# Mutating a minibinder against Coil containing protein

The surface this binder covers is a patch of strands, bordered by loops and a helix near the start of the target chain. It belongs to Coil containing protein, from unclassified Zobellviridae. The binder is a helical minibinder of 76 residues.

Target sequence: MSELSELKLRVDEVRNGADTDLPDNLLPVTSPVWIRYNGSTNTILDSHGVSSLIDIGTGLHDVTFTTDFATADYVVVPSGGTSLNRDVNATITNVGSMRLSAYITSTGAAVDITNNHAVIFGGQ

Starting binder: SFEEMLKKVLKSFEEAEEEEKPNLLLVLLAAYILSGRFDENAEKEIRKARKEVPPKEVEKIFKKILKAAEEIAKKQ

The predicted pose of the binder on its target:
């Protein structure tokens, strides 16, 4: 129905409520860093700009980048699982790595999820 | 290139099992919105894609994108 219009309204709140193009500061200068991975098998399914996926433990994986970001102020948009009861959170470690934490949303318990993504925006 | 990534994600979305589509919708939205490629064609593609994703998952995805957009705006 009008769900796409709702998206425009929510983005416009960031831009002070006007329906205009996104501001230039929402356009990352360069990096299409992204990863698709299986947290159960600890494997990269596809990626760009990623050098490794490291198994830390149940639901916990470190991702290292082929090129460091210029600052640790990059932004990560993670997603995981096929239901509302699963999600992935990202913690920025430094300019060259981040930690992804997959969990059961109803309990907070760590869980391995078989299909996950993270898209990272920042200057390198 | 970014365009090559976008085409790859769109193809993956079309081919994905229903259980994987929410994850790929998030990637599509991030690619279109946070990289400044959100236009009428993007809206059409997103409208088609979100019809294959449960409404509550779509809501979760939009909230994540809005949060990311706010973070990007603050950091620039």
């Amino acid at each position: 129905m009008s769900e796409l219009s709702e998206l425009k309204l929510r983005v416009d709140e960031v831009r002070n409520g006007a329906d205009t193009d996104l501001p230039d500061n929402l356009l990352p200068v360069t990096s299409p860093v992204w990863i698709r991975y299986n947290g159960s098998t600890n494997t990269i399914l596809d990626s760009h700009g990623v050098s490794s996926l490291i198994d830390i433990g149940t639901g916990l994986h470190d991702v290292t980048f082929t090129t460091d970001f210029a600052t640790a102020d990059y932004v990560v948009v993670p997603s995981g699982g096929t239901s509302l009861n699963r999600d992935v959170n990202a913690t920025i470690t430094n300019v060259g790595s981040m930690r992804l934490s997959a969990y059961i949303t109803s309990t907070g318990a760590a869980v391995d999820i078989t299909n996950n993504h993270a898209v990272i925006f920042g200057g390198q | 290139s970014f365009e090559e990534m976008l085409k790859k994600v769109l193809k993956s979305f079309e081919e994905a099992e229903e259980e994987e589509k929410p994850n790929l919708l998030l990637v599509l939205l991030a690619a279109y919105i946070l990289s400044g490629r959100f236009d009428e064609n993007a809206e059409k593609e997103i409208r088609k894609a979100r019809k294959e994703v449960p409404p509550k998952e779509v809501e979760k995805i939009f909230k994540k994108i809005l949060k990311a957009a706010e973070e990007i705006a603050k950091k620039q």

All structures and outcomes here are model predictions, untested by experiment. Each trial mutates the baseline, the best design so far, and is compared with it. Mutated residues are always the binder's, and target residues are marked as such.

## Trial 1

Q: N23, in helix 2, hydrogen-bonds to target S79, H117 and the backbone of N115. What does N23D do?

A: It comes out behind in the prediction, with no reliable placement on the target. Aspartate keeps the shape but trades a hydrogen-bond donor for a charge, which may suit this polar cluster poorly.

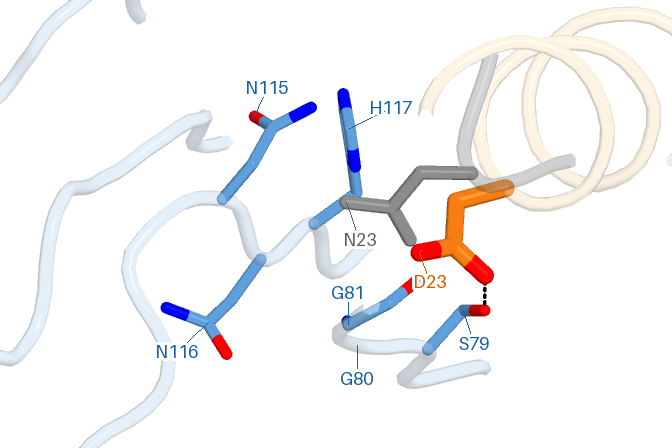
N23D with target S79, N115 and H117; the old side chain is gray, the new one orange and the target's residues blue. These views use one predicted model apiece and draw its polar contacts as dashes; some don't hold up in repeat predictions, and the text doesn't count them.

## Trial 2

Q: I33, in helix 2, rests against target L22. How does I33E fare?

A: The variant scores below the baseline, and its position is uncertain. A charged glutamate is probably a poor partner for the greasy leucine.

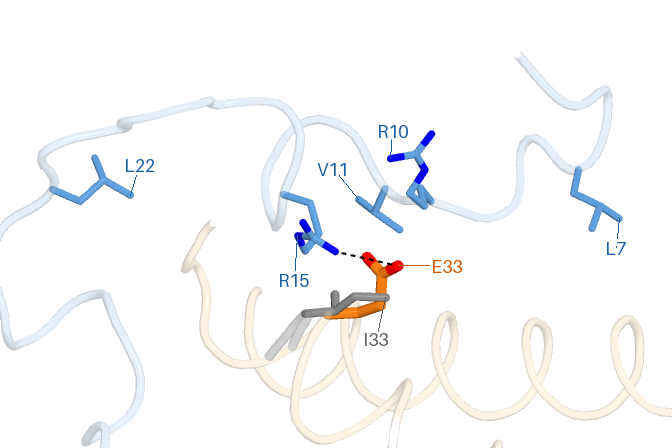
I33E with target L7, V11 and L22.

## Trial 3

Q: K56, in helix 4, lies against target L84. What follows from K56R?

A: Arginine comes out behind, without a dependable docking. The positive charge survives, so the broader tip may be the difficulty, but the contacts do not settle this.

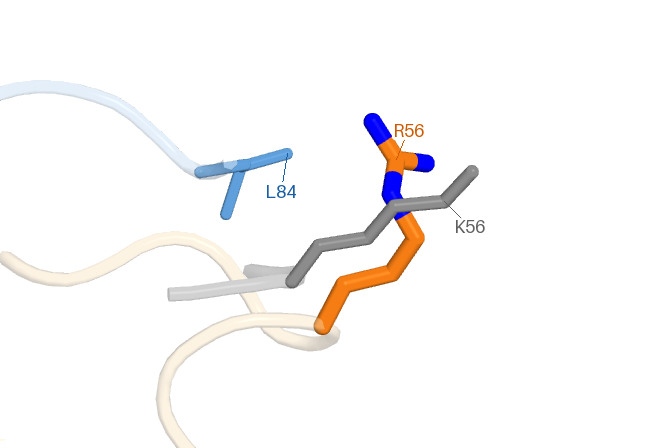
K56R beside target L84.

## Trial 4

Q: A30, in helix 2, meets the ring of target F121. What happens with A30D?

A: It scores far below the baseline, and no clear binding arrangement emerges. Pressing a carboxylate against an aromatic ring likely strips water from the charge and offers little in return.

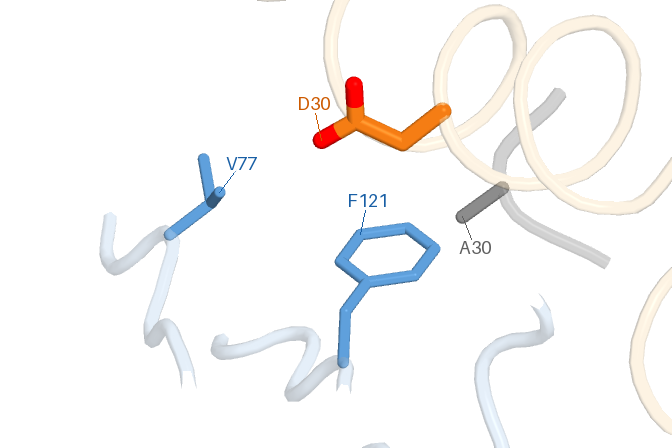
A30D with target V77 and F121.

## Trial 5

Q: L24, in helix 2, leans on target H117. How does L24K compare?

A: The prediction puts it behind and leaves the complex ill defined. Lysine may cover the histidine ring less well, and its charge may be unwelcome near target R36.

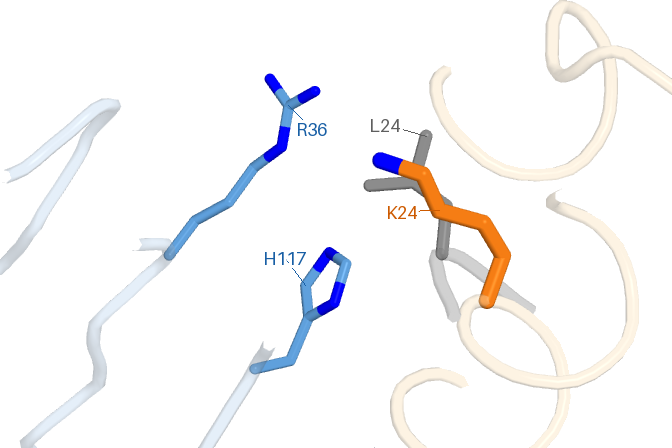
L24K with target R36 and H117.

## Trial 6

Q: E20, in helix 2, hydrogen-bonds to target N115. What is the effect of E20S?

A: Serine scores below glutamate, and the binder cannot be placed with confidence. Although serine can form hydrogen bonds, it may be too short to reach this partner.

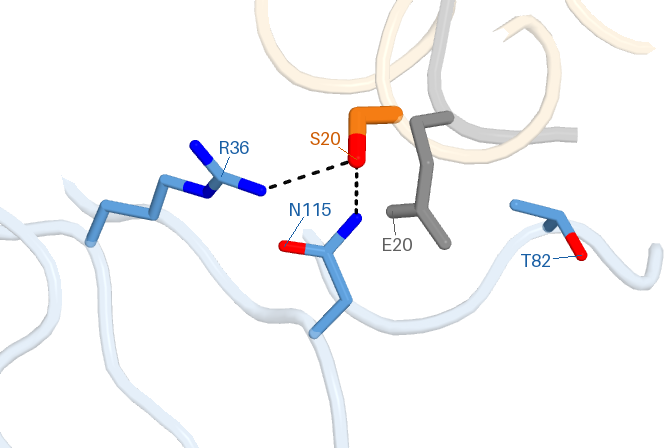
E20S with target R36, T82 and N115.

## Trial 7

Q: E19, in helix 2, sits against T82 in a target loop. What does E19Y bring?

A: This design comes out behind, with its docking in doubt. A bulky ring may fit poorly beside the loop, though the original contact gives no firm explanation.

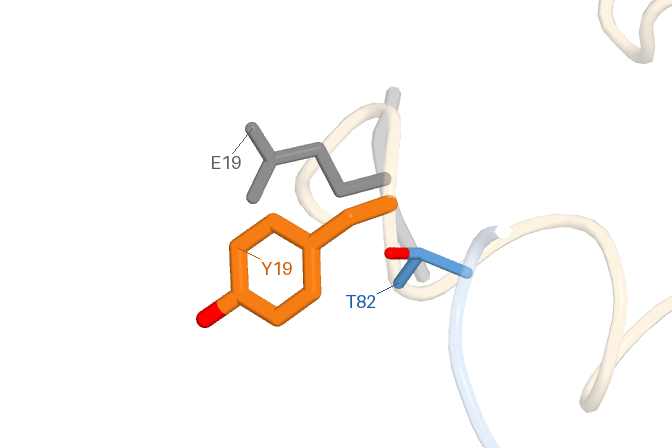
E19Y laid onto the earlier design's pose, with target T82.

## Trial 8

Q: I46, in helix 3, has no consistent contact with the target. How does I46L do?

A: It scores below the baseline and yields no trustworthy complex. The contacts do not explain this; moving the side chain's branch point might disturb the binder's own packing.

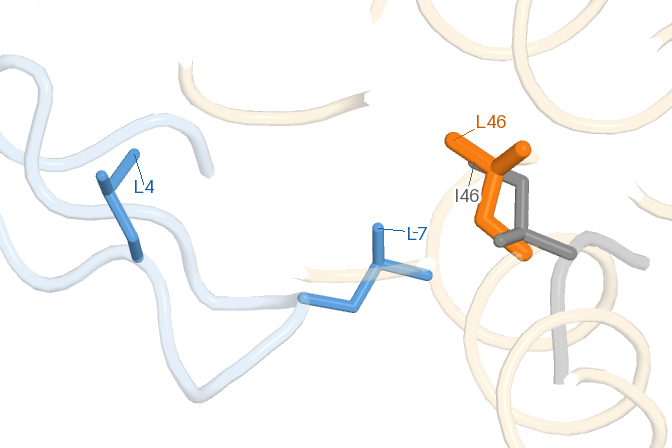
I46L with target L4 and L7.

## Trial 9

Q: A68, in helix 4, only grazes target V75 and V77. What comes of A68D?

A: The variant comes out far behind, lacking any settled position. Aspartate probably forces extra bulk and charge against the valines, so even a light contact can mark a demanding site.

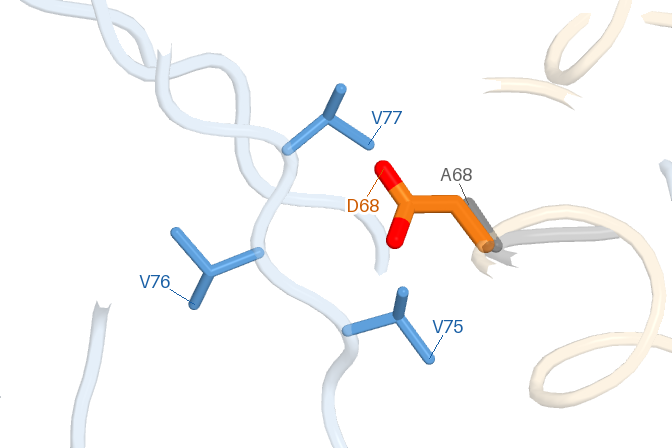
A68D laid onto the earlier design's pose, with target V75, V76 and V77.

## Trial 10

Q: E43, in helix 3, has no regular partner on the target. What does E43S change?

A: The design scores below the baseline, and its placement is unreliable. No lost contact accounts for that, although serine's weaker preference for helices could contribute.

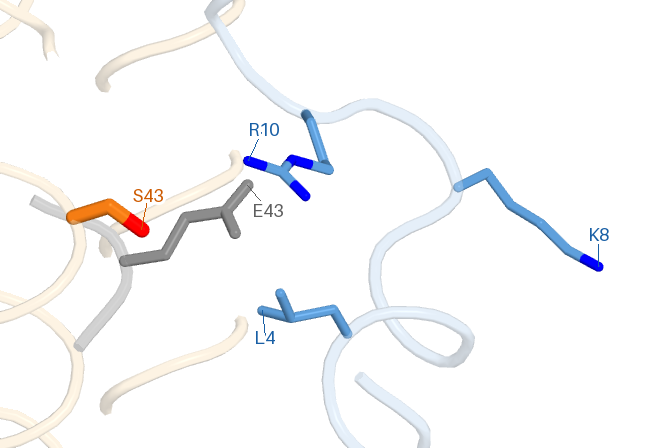
E43S with target L4, K8 and R10.

## Trial 11

Q: L26, in helix 2, covers target V77 and S79. Where does L26A land?

A: It lands behind the baseline, with no convincing fit to the target. Trimming leucine to a methyl group likely leaves a gap over these strands.

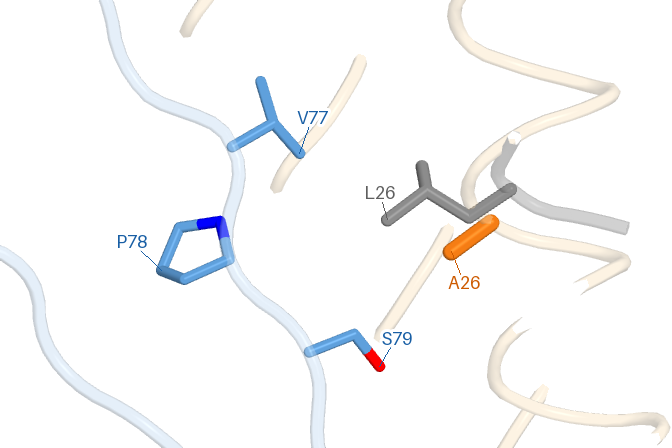
L26A with target V77, P78 and S79.

## Trial 12

Q: L29, in helix 2, makes no lasting target contact. How does L29Q turn out?

A: Glutamine comes out behind, and the arrangement of the chains is unclear. The contacts offer no reason, but a polar amide may unsettle hydrophobic packing around this helix.

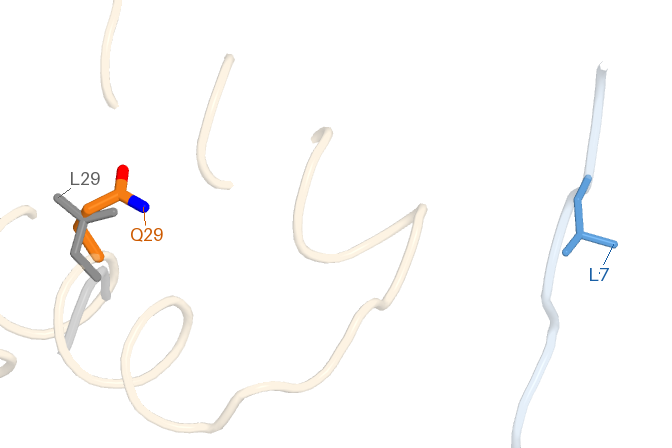
L29Q with target L7.

## Trial 13

Q: E20 still makes its hydrogen bond from helix 2 to target N115. What about E20T?

A: Threonine scores below the baseline, without a credible docking. Like serine, it is short and neutral, suggesting that glutamate's reach, its charge or both matter here.

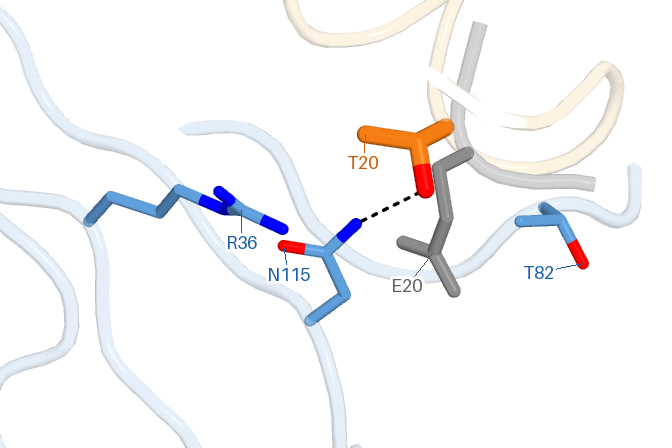
E20T with target R36, T82 and N115.

## Trial 14

Q: K60, in helix 4, lies against target L84 and hydrogen-bonds to the backbone of target R86. How does K60R fare?

A: It comes out ahead in the prediction and replaces the starting design as the baseline. R60 merely brushes target L84 and D87. Elsewhere, binder K8 settles against target D46, while binder N23 gives up its hydrogen bonds to target S79 and H117 and reaches target G80 and the backbone of G81. The benefit may lie in this rearrangement, since arginine's own contacts do not explain it.

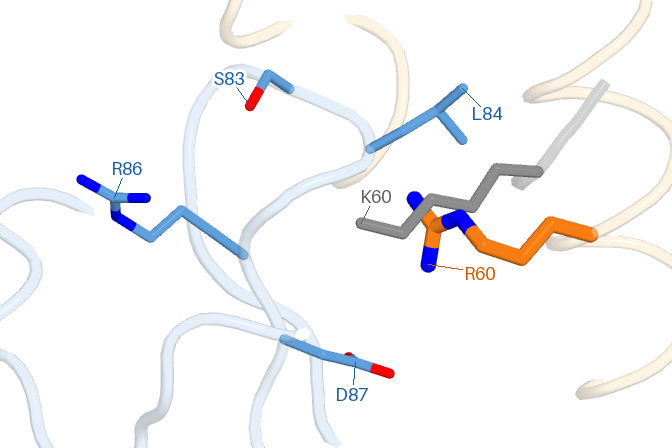
K60R with target L84, R86 and D87.

## Trial 15

Q: G36, in the loop after helix 2, lightly touches target L27. What does G36N do?

A: The variant scores above the baseline, which now becomes K60R+G36N. N36 finds no consistent target partner, so contacts leave the gain unexplained. Asparagine might steady the loop while still allowing a glycine-like turn.

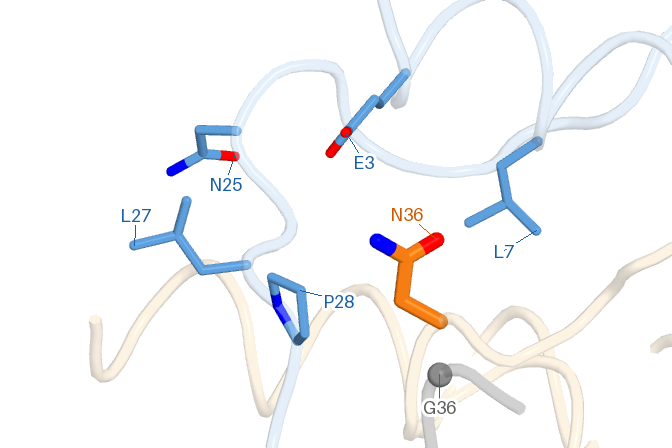
G36N with target N25, L27 and P28.

## Trial 16

Q: E71, in helix 4, rests on target V75. What happens with E71M?

A: Methionine comes out behind. The binder shifts, M71 only skims target V75, and binder N36 gains a hydrogen bond to the backbone of target L26. This position may be exposed enough to favor glutamate despite its hydrophobic neighbor.

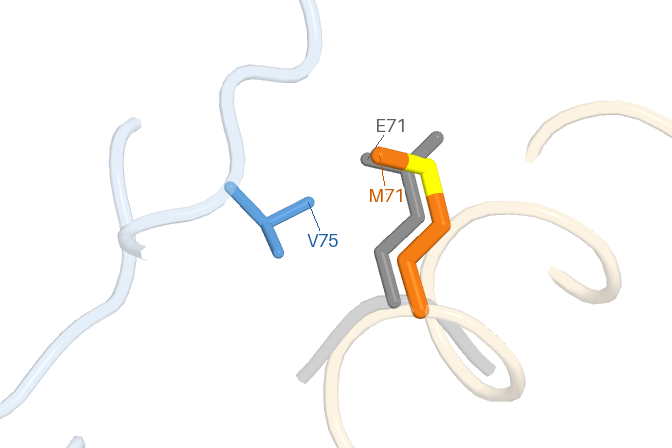
E71M beside target V75.

## Trial 17

Q: Loop residue N36 has no persistent target contact in the baseline. How does N36A compare?

A: It scores far below, and the binder has no dependable placement. Glycine and asparagine both tolerate backbone angles that alanine disfavors, so loop shape is a plausible cause.

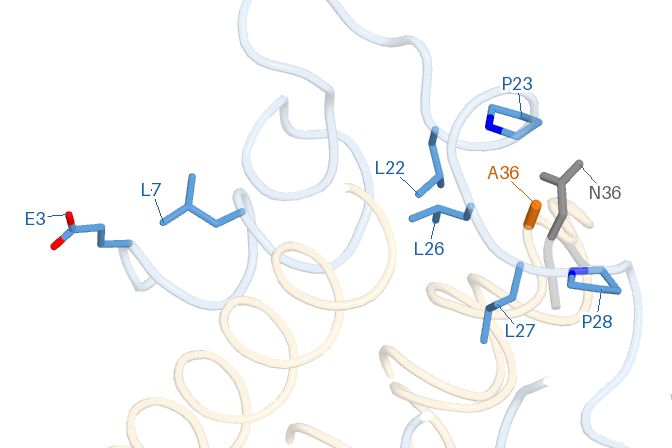
N36A with target L22, L26 and L27.

## Trial 18

Q: E71 remains in helix 4, against target V75. What follows from E71R?

A: The prediction puts it far behind, with no well-defined complex. Both removing and reversing the negative charge cost something, and reversal costs more. That suggests a preference for an acid, although the valine contact does not reveal why.

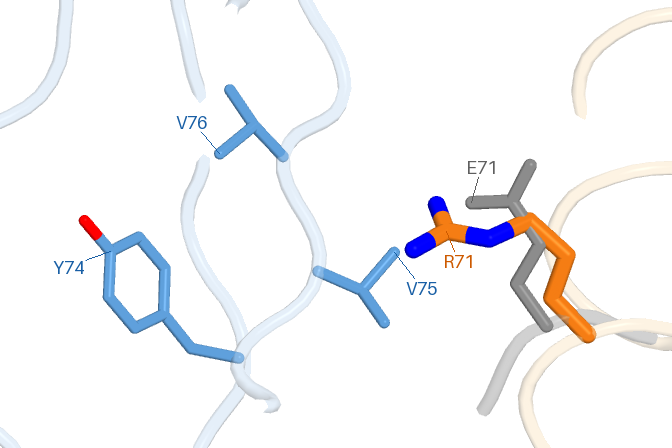
E71R laid onto the earlier design's pose, with target Y74, V75 and V76.

## Trial 19

Q: In the baseline, F62 of helix 4 leans on V14 of the target helix. What is the effect of F62K?

A: Lysine comes out far ahead and is kept. K62 lies along target E3 and L7 and forms a salt bridge with that glutamate. Binder S1 and M5 gain contact with target H48. Binder K8 loses its packing on target W34 and its salt bridge to target D46 but hydrogen-bonds to the backbone of target S47, and binder N23 loses a bond to the backbone of target G80. Lysine probably suits the site because its carbon stem can cover leucine while its tip pairs with the acid.

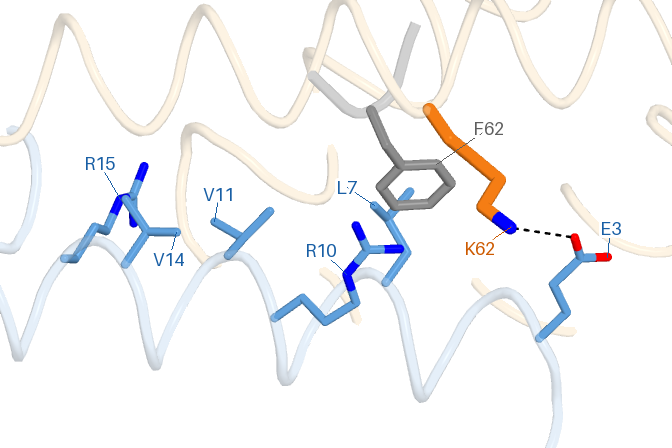
F62K with target E3, L7 and V14.

## What this target wants from a binder

The best design is K60R+G36N+F62K. It scores far above the start, and its interface is predicted with confidence.

Final binder: SFEEMLKKVLKSFEEAEEEEKPNLLLVLLAAYILSNRFDENAEKEIRKARKEVPPKEVERIKKKILKAAEEIAKKQ

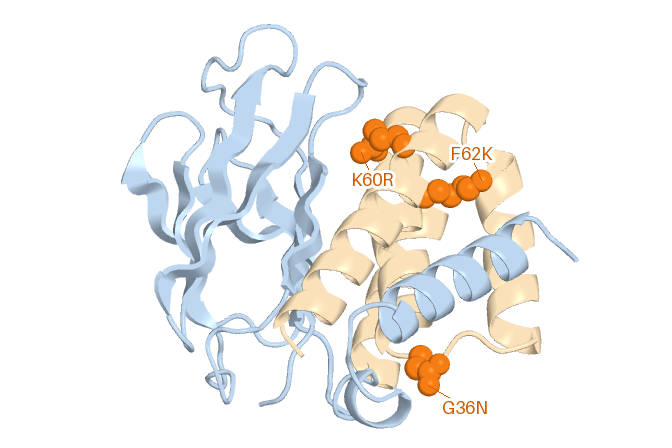
The whole final complex, with the target pale blue, the binder pale orange and the side chains of K60R+G36N+F62K as orange spheres.

The predictions favor a nonpolar face over the target's strands: leucine at binder position 26 against target V77, leucine at 24 against target H117, and small, uncharged alanines at 30 and 68 near target F121 and V75. Binder I33 and L66 cover the target helix in the final model, while binder F2, M5 and V9 cover the patch formed by target P32 and W34. Of these, only I33 is probed by a mutation.

Around that face, the predictions favor specific polar groups. Binder N23 offers an amide to target S79, binder E20 reaches target N115 and R36, and binder K62, the largest gain, pairs with target E3. Arginine is preferred at 60 and asparagine at 36; in the final model they hydrogen-bond to target S79 and K8, respectively. Glutamate remains the favored choice at 19 and 71, as does lysine at 56.

The changes most strongly disfavored are aspartate at 30 or 68, alanine at 36 and arginine at 71. Shortening binder E20 or L26, or putting a charge at 24 or 33, also scores lower. Apparently idle positions deserve care too: binder L29, E43 and I46 begin without steady partners, yet mutating each sets the design back, and all meet the start of the target chain in the final model.